# Designing a minibinder against a Photobacterium integrase

The binder covers a mostly helical surface of a site-specific integrase from Photobacterium, where lysines and arginines surround a small hydrophobic patch. Every structure and outcome described here is a computational prediction, and none comes from an assay.

Target sequence, possibly a single domain: MKSLTEKQIKTLMHSYTAKGGSQHRKKRYQGLLNMINEIFNEEKISDLDKIGKNQIIGYWRRHRAESEKTLNEKWSVLNVLFAKLNKPEPPRPNYRMTKYLVRKEKKRVAKQLK

Starting binder, 84 residues: SEDVRLVEKGIKLLDKFLENGDVNNVEDALETLHDVDDDNPKIDRGSDILVDVVLMVDDPEEKKKRVRAAKKLVEEALEEVKAQ

In silico complex, binder last:
């Protein structure tokens, strides 16, 4: 992630991590930076305005093994950023498809080991 | 055979989607086809198309086009499963 873009996110998210903020918010903020950096690398983009529905759904699909609670927390912090950017609410994780994709991968791995 | 019944049920669910536009039928078809024991590559390819229909495609007409393509693969797989 370019340093200018990370500085932009830090400025936009200042109130989320402000003085007296919990360790949970600081960890969620770091998770947001990791998420944006991964999206940029996987989708070959470098601009926050280029993060659309397809990029976010791609992220949920790659992280399908994570718990519903973890994905909800990630969605929540991403939504704060999108609100600060005046973007529409990001798409939510599809938990039914997340569970399906986990089962599909487990079946594939089980067959390769036998 | 159980595999034949599962593939036929999957096809019926895809037909319901084509009639009513309800993506839940595509998700139901994916879960049904997942239970097919035979490792048919056409079922695998068809299922990958259907995952993209649920997750990535927004346009209803593009969804239908892709579901028809996946259904054709699953129908070909049905004939292969029946021949076993």
């Amino acid at each position: 992630m370019k340093s200018l873009t990370e500085k932009q996110i830090k400025t936009l998210m200042h109130s989320y991590t402000a003085k007296g903020g919990s360790q949970h918010r600081k960890k969620r903020y770091q998770g947001l930076l990791n998420m944006i950096n991964e999206i940029f690398n996987e989708e070959k983009i470098s601009d926050l305005d280029k993060i659309g529905k397809n990029q976010i759904i791609g992220y949920w699909r790659r992280h399908r093994a994570e718990s519903e609670k973890t994905l909800n927390e990630k969605w929540s912090v991403l939504n704060v950023l999108f609100a600060k950017l005046n973007k529409p609410e990001p798409p939510r994780p599809n938990y039914r498809m997340t569970k399906y994709l986990v089962r599909k991968e487990k079946k594939r791995v089980a067959k390769q080991l036998k | 055979s159980e595999d034949v019944r599962l593939v036929e049920k999957g096809i019926k669910l895809l037909d319901k989607f084509l009639e009513n536009g309800d993506v839940n039928n595509v998700e139901d078809a994916l879960e049904t086809l997942h239970d097919v024991d035979d490792d048919n590559p056409k079922i695998d390819r068809g299922s990958d198309i259907l995952v993209d229909v649920v997750l990535m495609v927004d346009d209803p007409e593009e969804k239908k086009k892709r579901v028809r393509a996946a259904k054709k693969l699953v129908e070909e797989a049905l004939e292969e499963v029946k021949a076993q």

At the start, binder L30, V51, V54 and L55, from helices 2 and 3, gather around target M97, while acidic binder residues pair with the basic rim. Each candidate is made from the running best and compared with it, and its mutations carry forward only if it improves on that design.

## The hydrophobic patch and its rim

Candidate 1 is D39→M + L55→F, and the predicted effect is negative. The methionine still lies against target K111 but cannot keep the salt bridge. The phenylalanine trades target R61 for I57 and L101, while binder L30 and V51 lose target M97, suggesting that the ring crowds its neighbours.

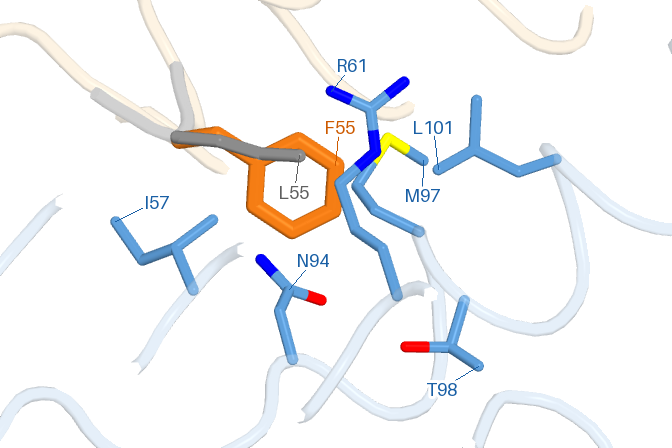
L55→F, with the old side chain in gray, the new one in orange and target residues, including I57, M97 and L101, in blue. Throughout, dashed lines are the polar contacts of just the one model drawn; the discussion ignores those that don't recur across predictions.

For D28→A + M56→N, the predicted effect is strongly negative. Binder D28 ordinarily pairs with target R96, and binder M56 rests against target N54 and I57. The candidate cannot be placed reliably, so the lost charge, the lost nonpolar surface or both could be responsible.

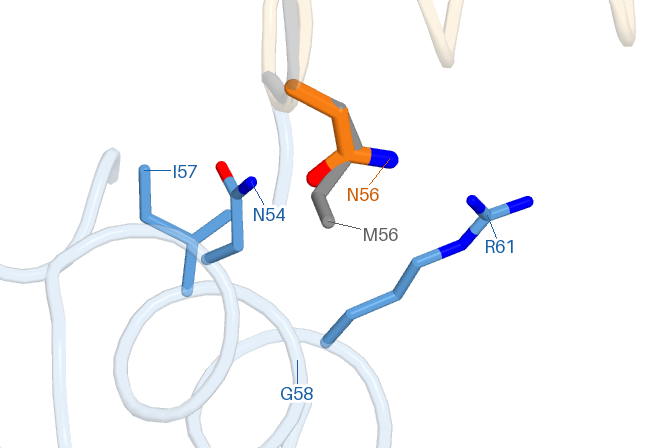
M56→N laid onto the earlier pose, near target N54, I57 and R61.

With N24→R + D48→G, the predicted effect is neutral. Binder position 24 only grazes target R96 with either side chain. Glycine gives up helix 3's salt bridge to target K104, which suggests that this pair is dispensable.

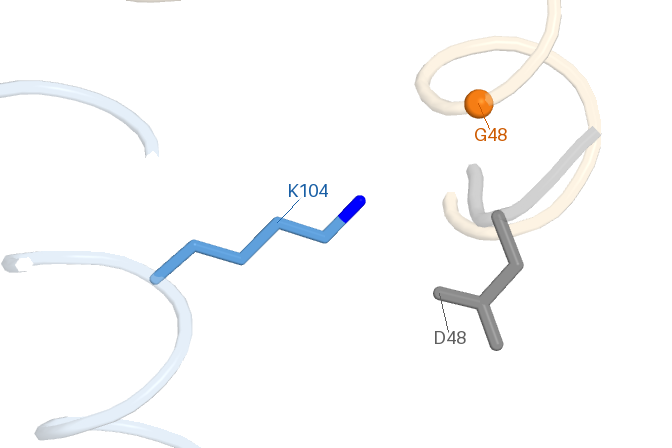
D48→G beside target K104.

## Helix 2 and target R96

E27→K + D44→N has a strongly negative predicted effect. In the running best, binder E27 touches target N94 and M97 and forms a salt bridge with R96, whereas binder D44 hardly reaches target K104. No dependable binding mode emerges, plausibly because the lysine brings a positive charge next to an arginine.

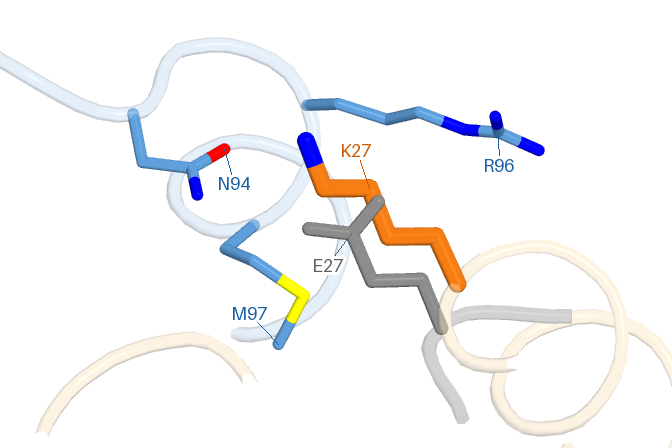
E27→K with target N94, R96 and M97.

The predicted effect of E31→H + V51→I is negative. Histidine replaces a salt bridge to target R96 with hydrogen bonds to its backbone and to R103, and leans on Y100. Isoleucine adds target K104 to the valine's contacts, and binder D35 gains a salt bridge to target R103. These gains apparently do not offset the lost charge pair and the contacts that binder E27 and L55 give up.

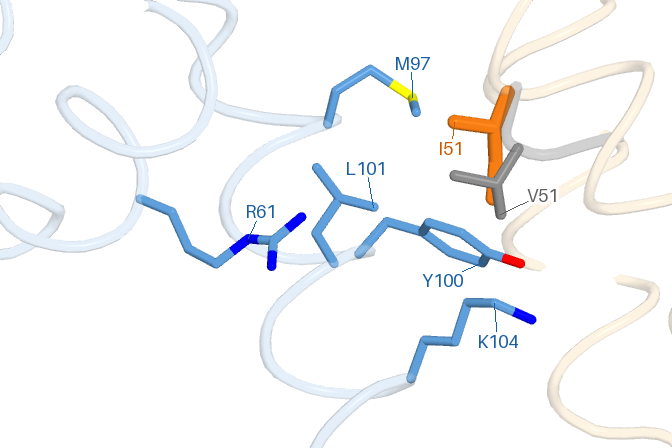
V51→I among target M97, Y100, L101 and K104.

Candidate 6 is D28→N + D35→L, and the predicted effect is positive. Asparagine holds target R96 by a hydrogen bond in place of a salt bridge, and binder position 35 still only brushes target K107. Binder E31 now pairs with target R103 as well as R96, perhaps because it has fewer acidic neighbours to compete with. This candidate becomes the running best.

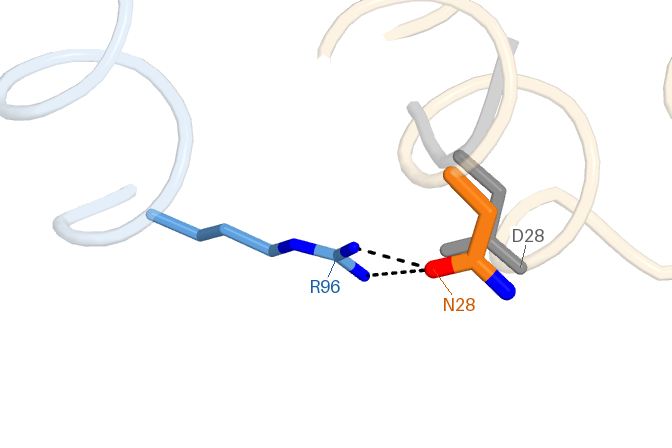
D28→N beside target R96.

## The loop after helix 2 and the adjoining helices

For E31→N + D37→G, the predicted effect is strongly negative. The mutations remove the acid that bridges target R96 and R103 and put a flexible glycine where the binder's backbone bonds to target K111. Either change could explain why the complex is no longer modelled with confidence.

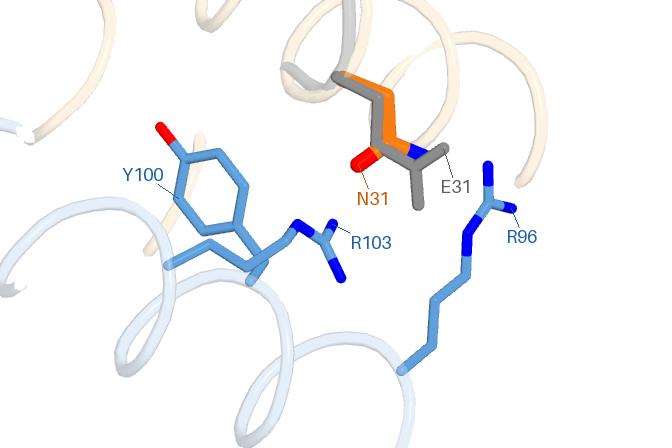
E31→N laid onto the earlier pose, near target R96, Y100 and R103.

N24→Y + L55→I gives a negative predicted effect. Tyrosine, like asparagine, scarcely meets target R96. Isoleucine keeps the leucine's partners and adds target I57, and binder M56 gains a backbone hydrogen bond to target K53. The contacts do not explain the decline.

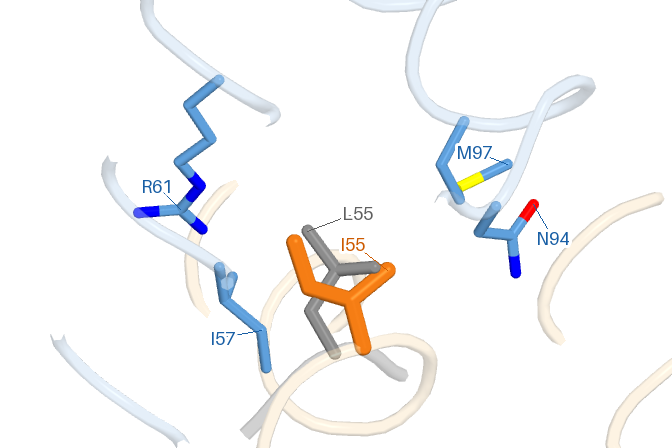
L55→I among target I57, R61, N94 and M97.

With L35→W + V36→E, the predicted effect is negative and large. The backbone hydrogen bond to target K107 moves from binder position 36 to 35. Binder H34 also loses its packing against target R103, as does binder D39 against target K111, so the end of helix 2 may sit differently.

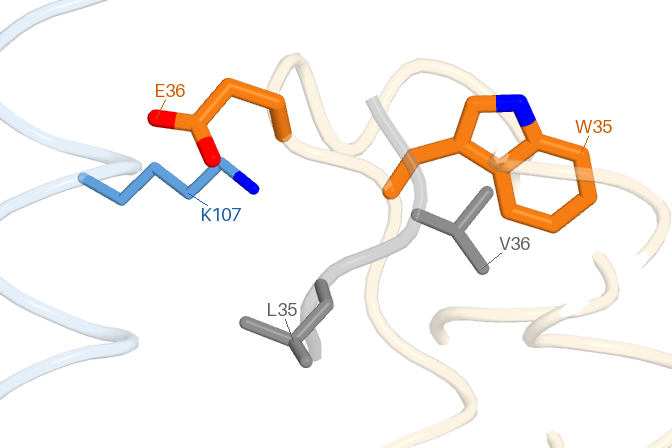
L35→W + V36→E near target K107, with the old binder laid onto the new pose.

Candidate 10, N28→E + L35→A, has a strongly negative predicted effect. Glutamate turns the hydrogen bond to target R96 into a salt bridge, but binder E31 loses its own bridge there, as though the acids compete. Alanine makes no lasting contact, binder D37 loses its bond to target K111, and binder V51 leaves target Y100.

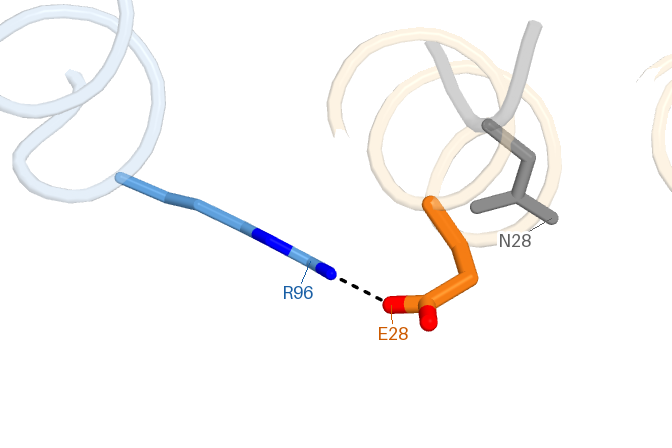
N28→E beside target R96.

The predicted effect of N28→Y + E31→Q is strongly negative. A bulky ring replaces the amide that bonds to target R96, and glutamine lacks the charge for the salt bridges to target R96 and R103. The binder's placement is too uncertain to read new contacts.

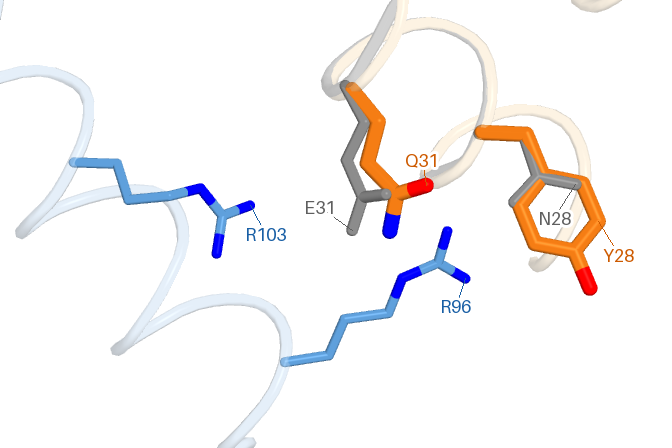
N28→Y + E31→Q laid onto the earlier pose, near target R96 and R103.

## The end of helix 3 and the loops

For D37→E + L55→F, the predicted effect is negative by a wide margin. The longer acid loses the backbone hydrogen bond to target K111. Phenylalanine adds target I57 and L101, but binder L30 comes off target M97 and binder V51 off target Y100, again consistent with crowding.

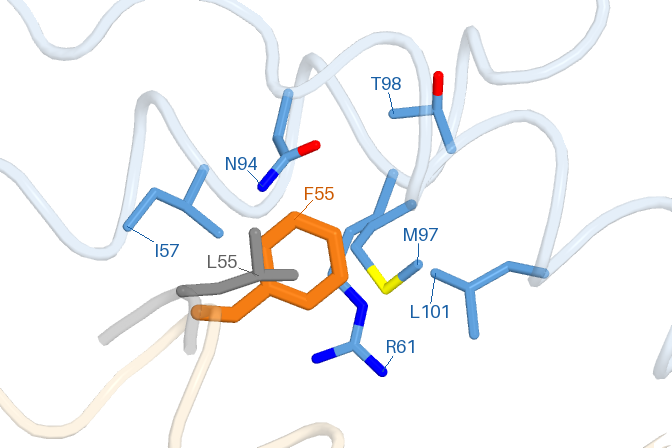
L55→F among target I57, R61, N94, M97 and L101.

L55→F + D58→G has a strongly negative predicted effect. The ring gains target L101 and loses R61, while glycine drops the salt bridge to target K53. Binder L30, V51 and M56 lose target M97, Y100 and N54 respectively, so the disturbance seems to span both helices.

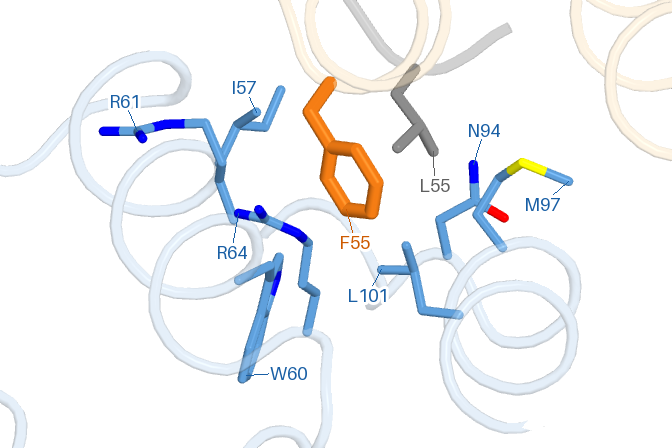
L55→F with target residues including R61, N94, M97 and L101.

With N28→L + D58→W, the predicted effect is strongly negative. Hydrophobic side chains replace the polar partners of target R96 and K53, and no reliable complex results. Such side chains probably suit the charged rim poorly at one or both sites.

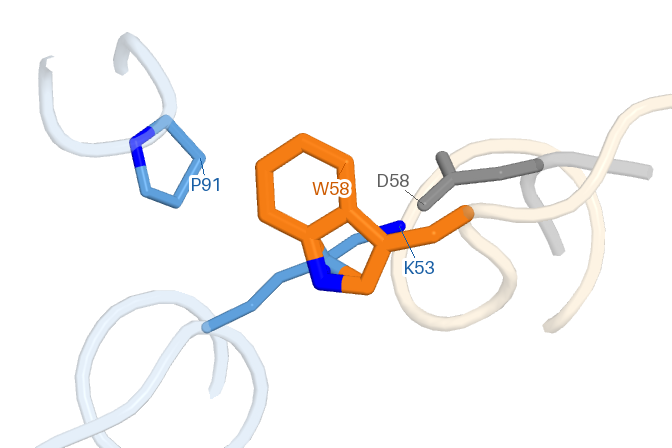
D58→W near target K53 and P91.

## Along the target helix from R96 to K111

Candidate 15 is E27→T + H34→L, and the predicted effect is positive. Threonine stays against target R96 but gives up the salt bridge and the M97 contact. Leucine keeps the histidine's contacts with target Y100, R103, K104 and K107, and may better suit the aromatic ring and the nonpolar stems of those basic residues. Binder L55 gains target I57, yet binder E31 loses target R103 and binder V51 loses target Y100 and L101, so contacts alone do not explain the gain. Both mutations join the running best.

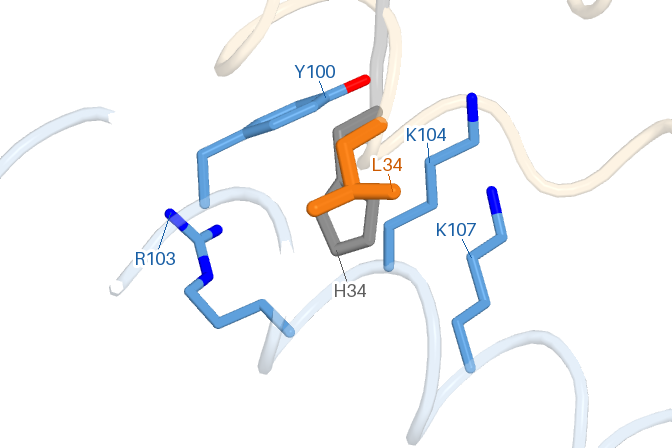
H34→L among target Y100, R103, K104 and K107.

For D39→E + L55→V, the predicted effect is strongly negative. Glutamate settles against target K111, which the aspartate only skims. Valine keeps target M97 and makes a backbone hydrogen bond with R92, but loses I57, R61 and N94, while binder M56 loses target N54. Valine may be too short to fill this site.

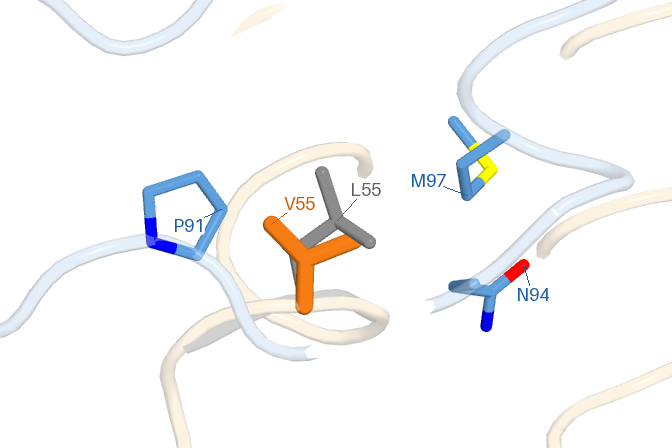
L55→V near target P91, N94 and M97, with the old binder laid onto the new pose.

## The whole interface

The overall best is candidate 15, carrying E27→T + D28→N + H34→L + D35→L. Against the start, the combined predicted effect is strongly positive, and the interface is modelled with confidence.

Final binder: SEDVRLVEKGIKLLDKFLENGDVNNVTNALETLLLVDDDNPKIDRGSDILVDVVLMVDDPEEKKKRVRAAKKLVEEALEEVKAQ

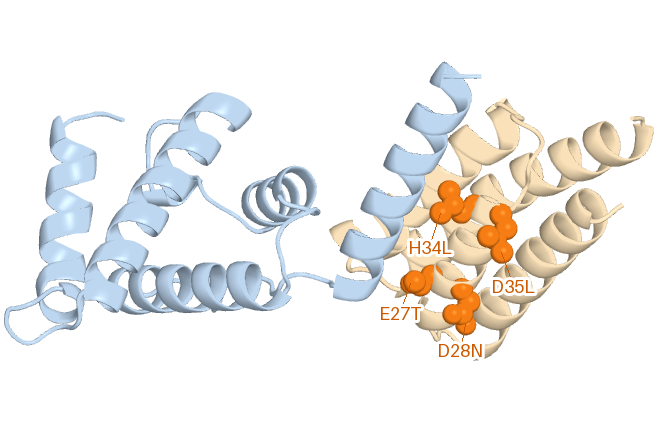
The final complex, with the target in pale blue, the binder in pale orange and side chains that differ from the start as orange spheres.

The predictions favor a hydrophobic centre of moderately sized side chains: binder L30, V51, V54 and L55 around target M97, binder L34 against target Y100, and binder M56 against target I57. On the rim, the favored design keeps binder acids E31, D52 and D58 opposite target R96, R61 and K53, and backbone bonds from binder V36 and D37 to target K107 and K111. Not every possible salt bridge seems necessary: small neutral polar residues serve at binder positions 27 and 28, and leucine at 35.

Because mutations come in pairs, lessons about single positions remain inferences. With that caution, the predictions argue against phenylalanine or a β-branched residue at binder position 55, lysine at 27, nonpolar or aromatic residues at 28, removing the acids at 31 and 58, and disturbing the loop at 36 and 37.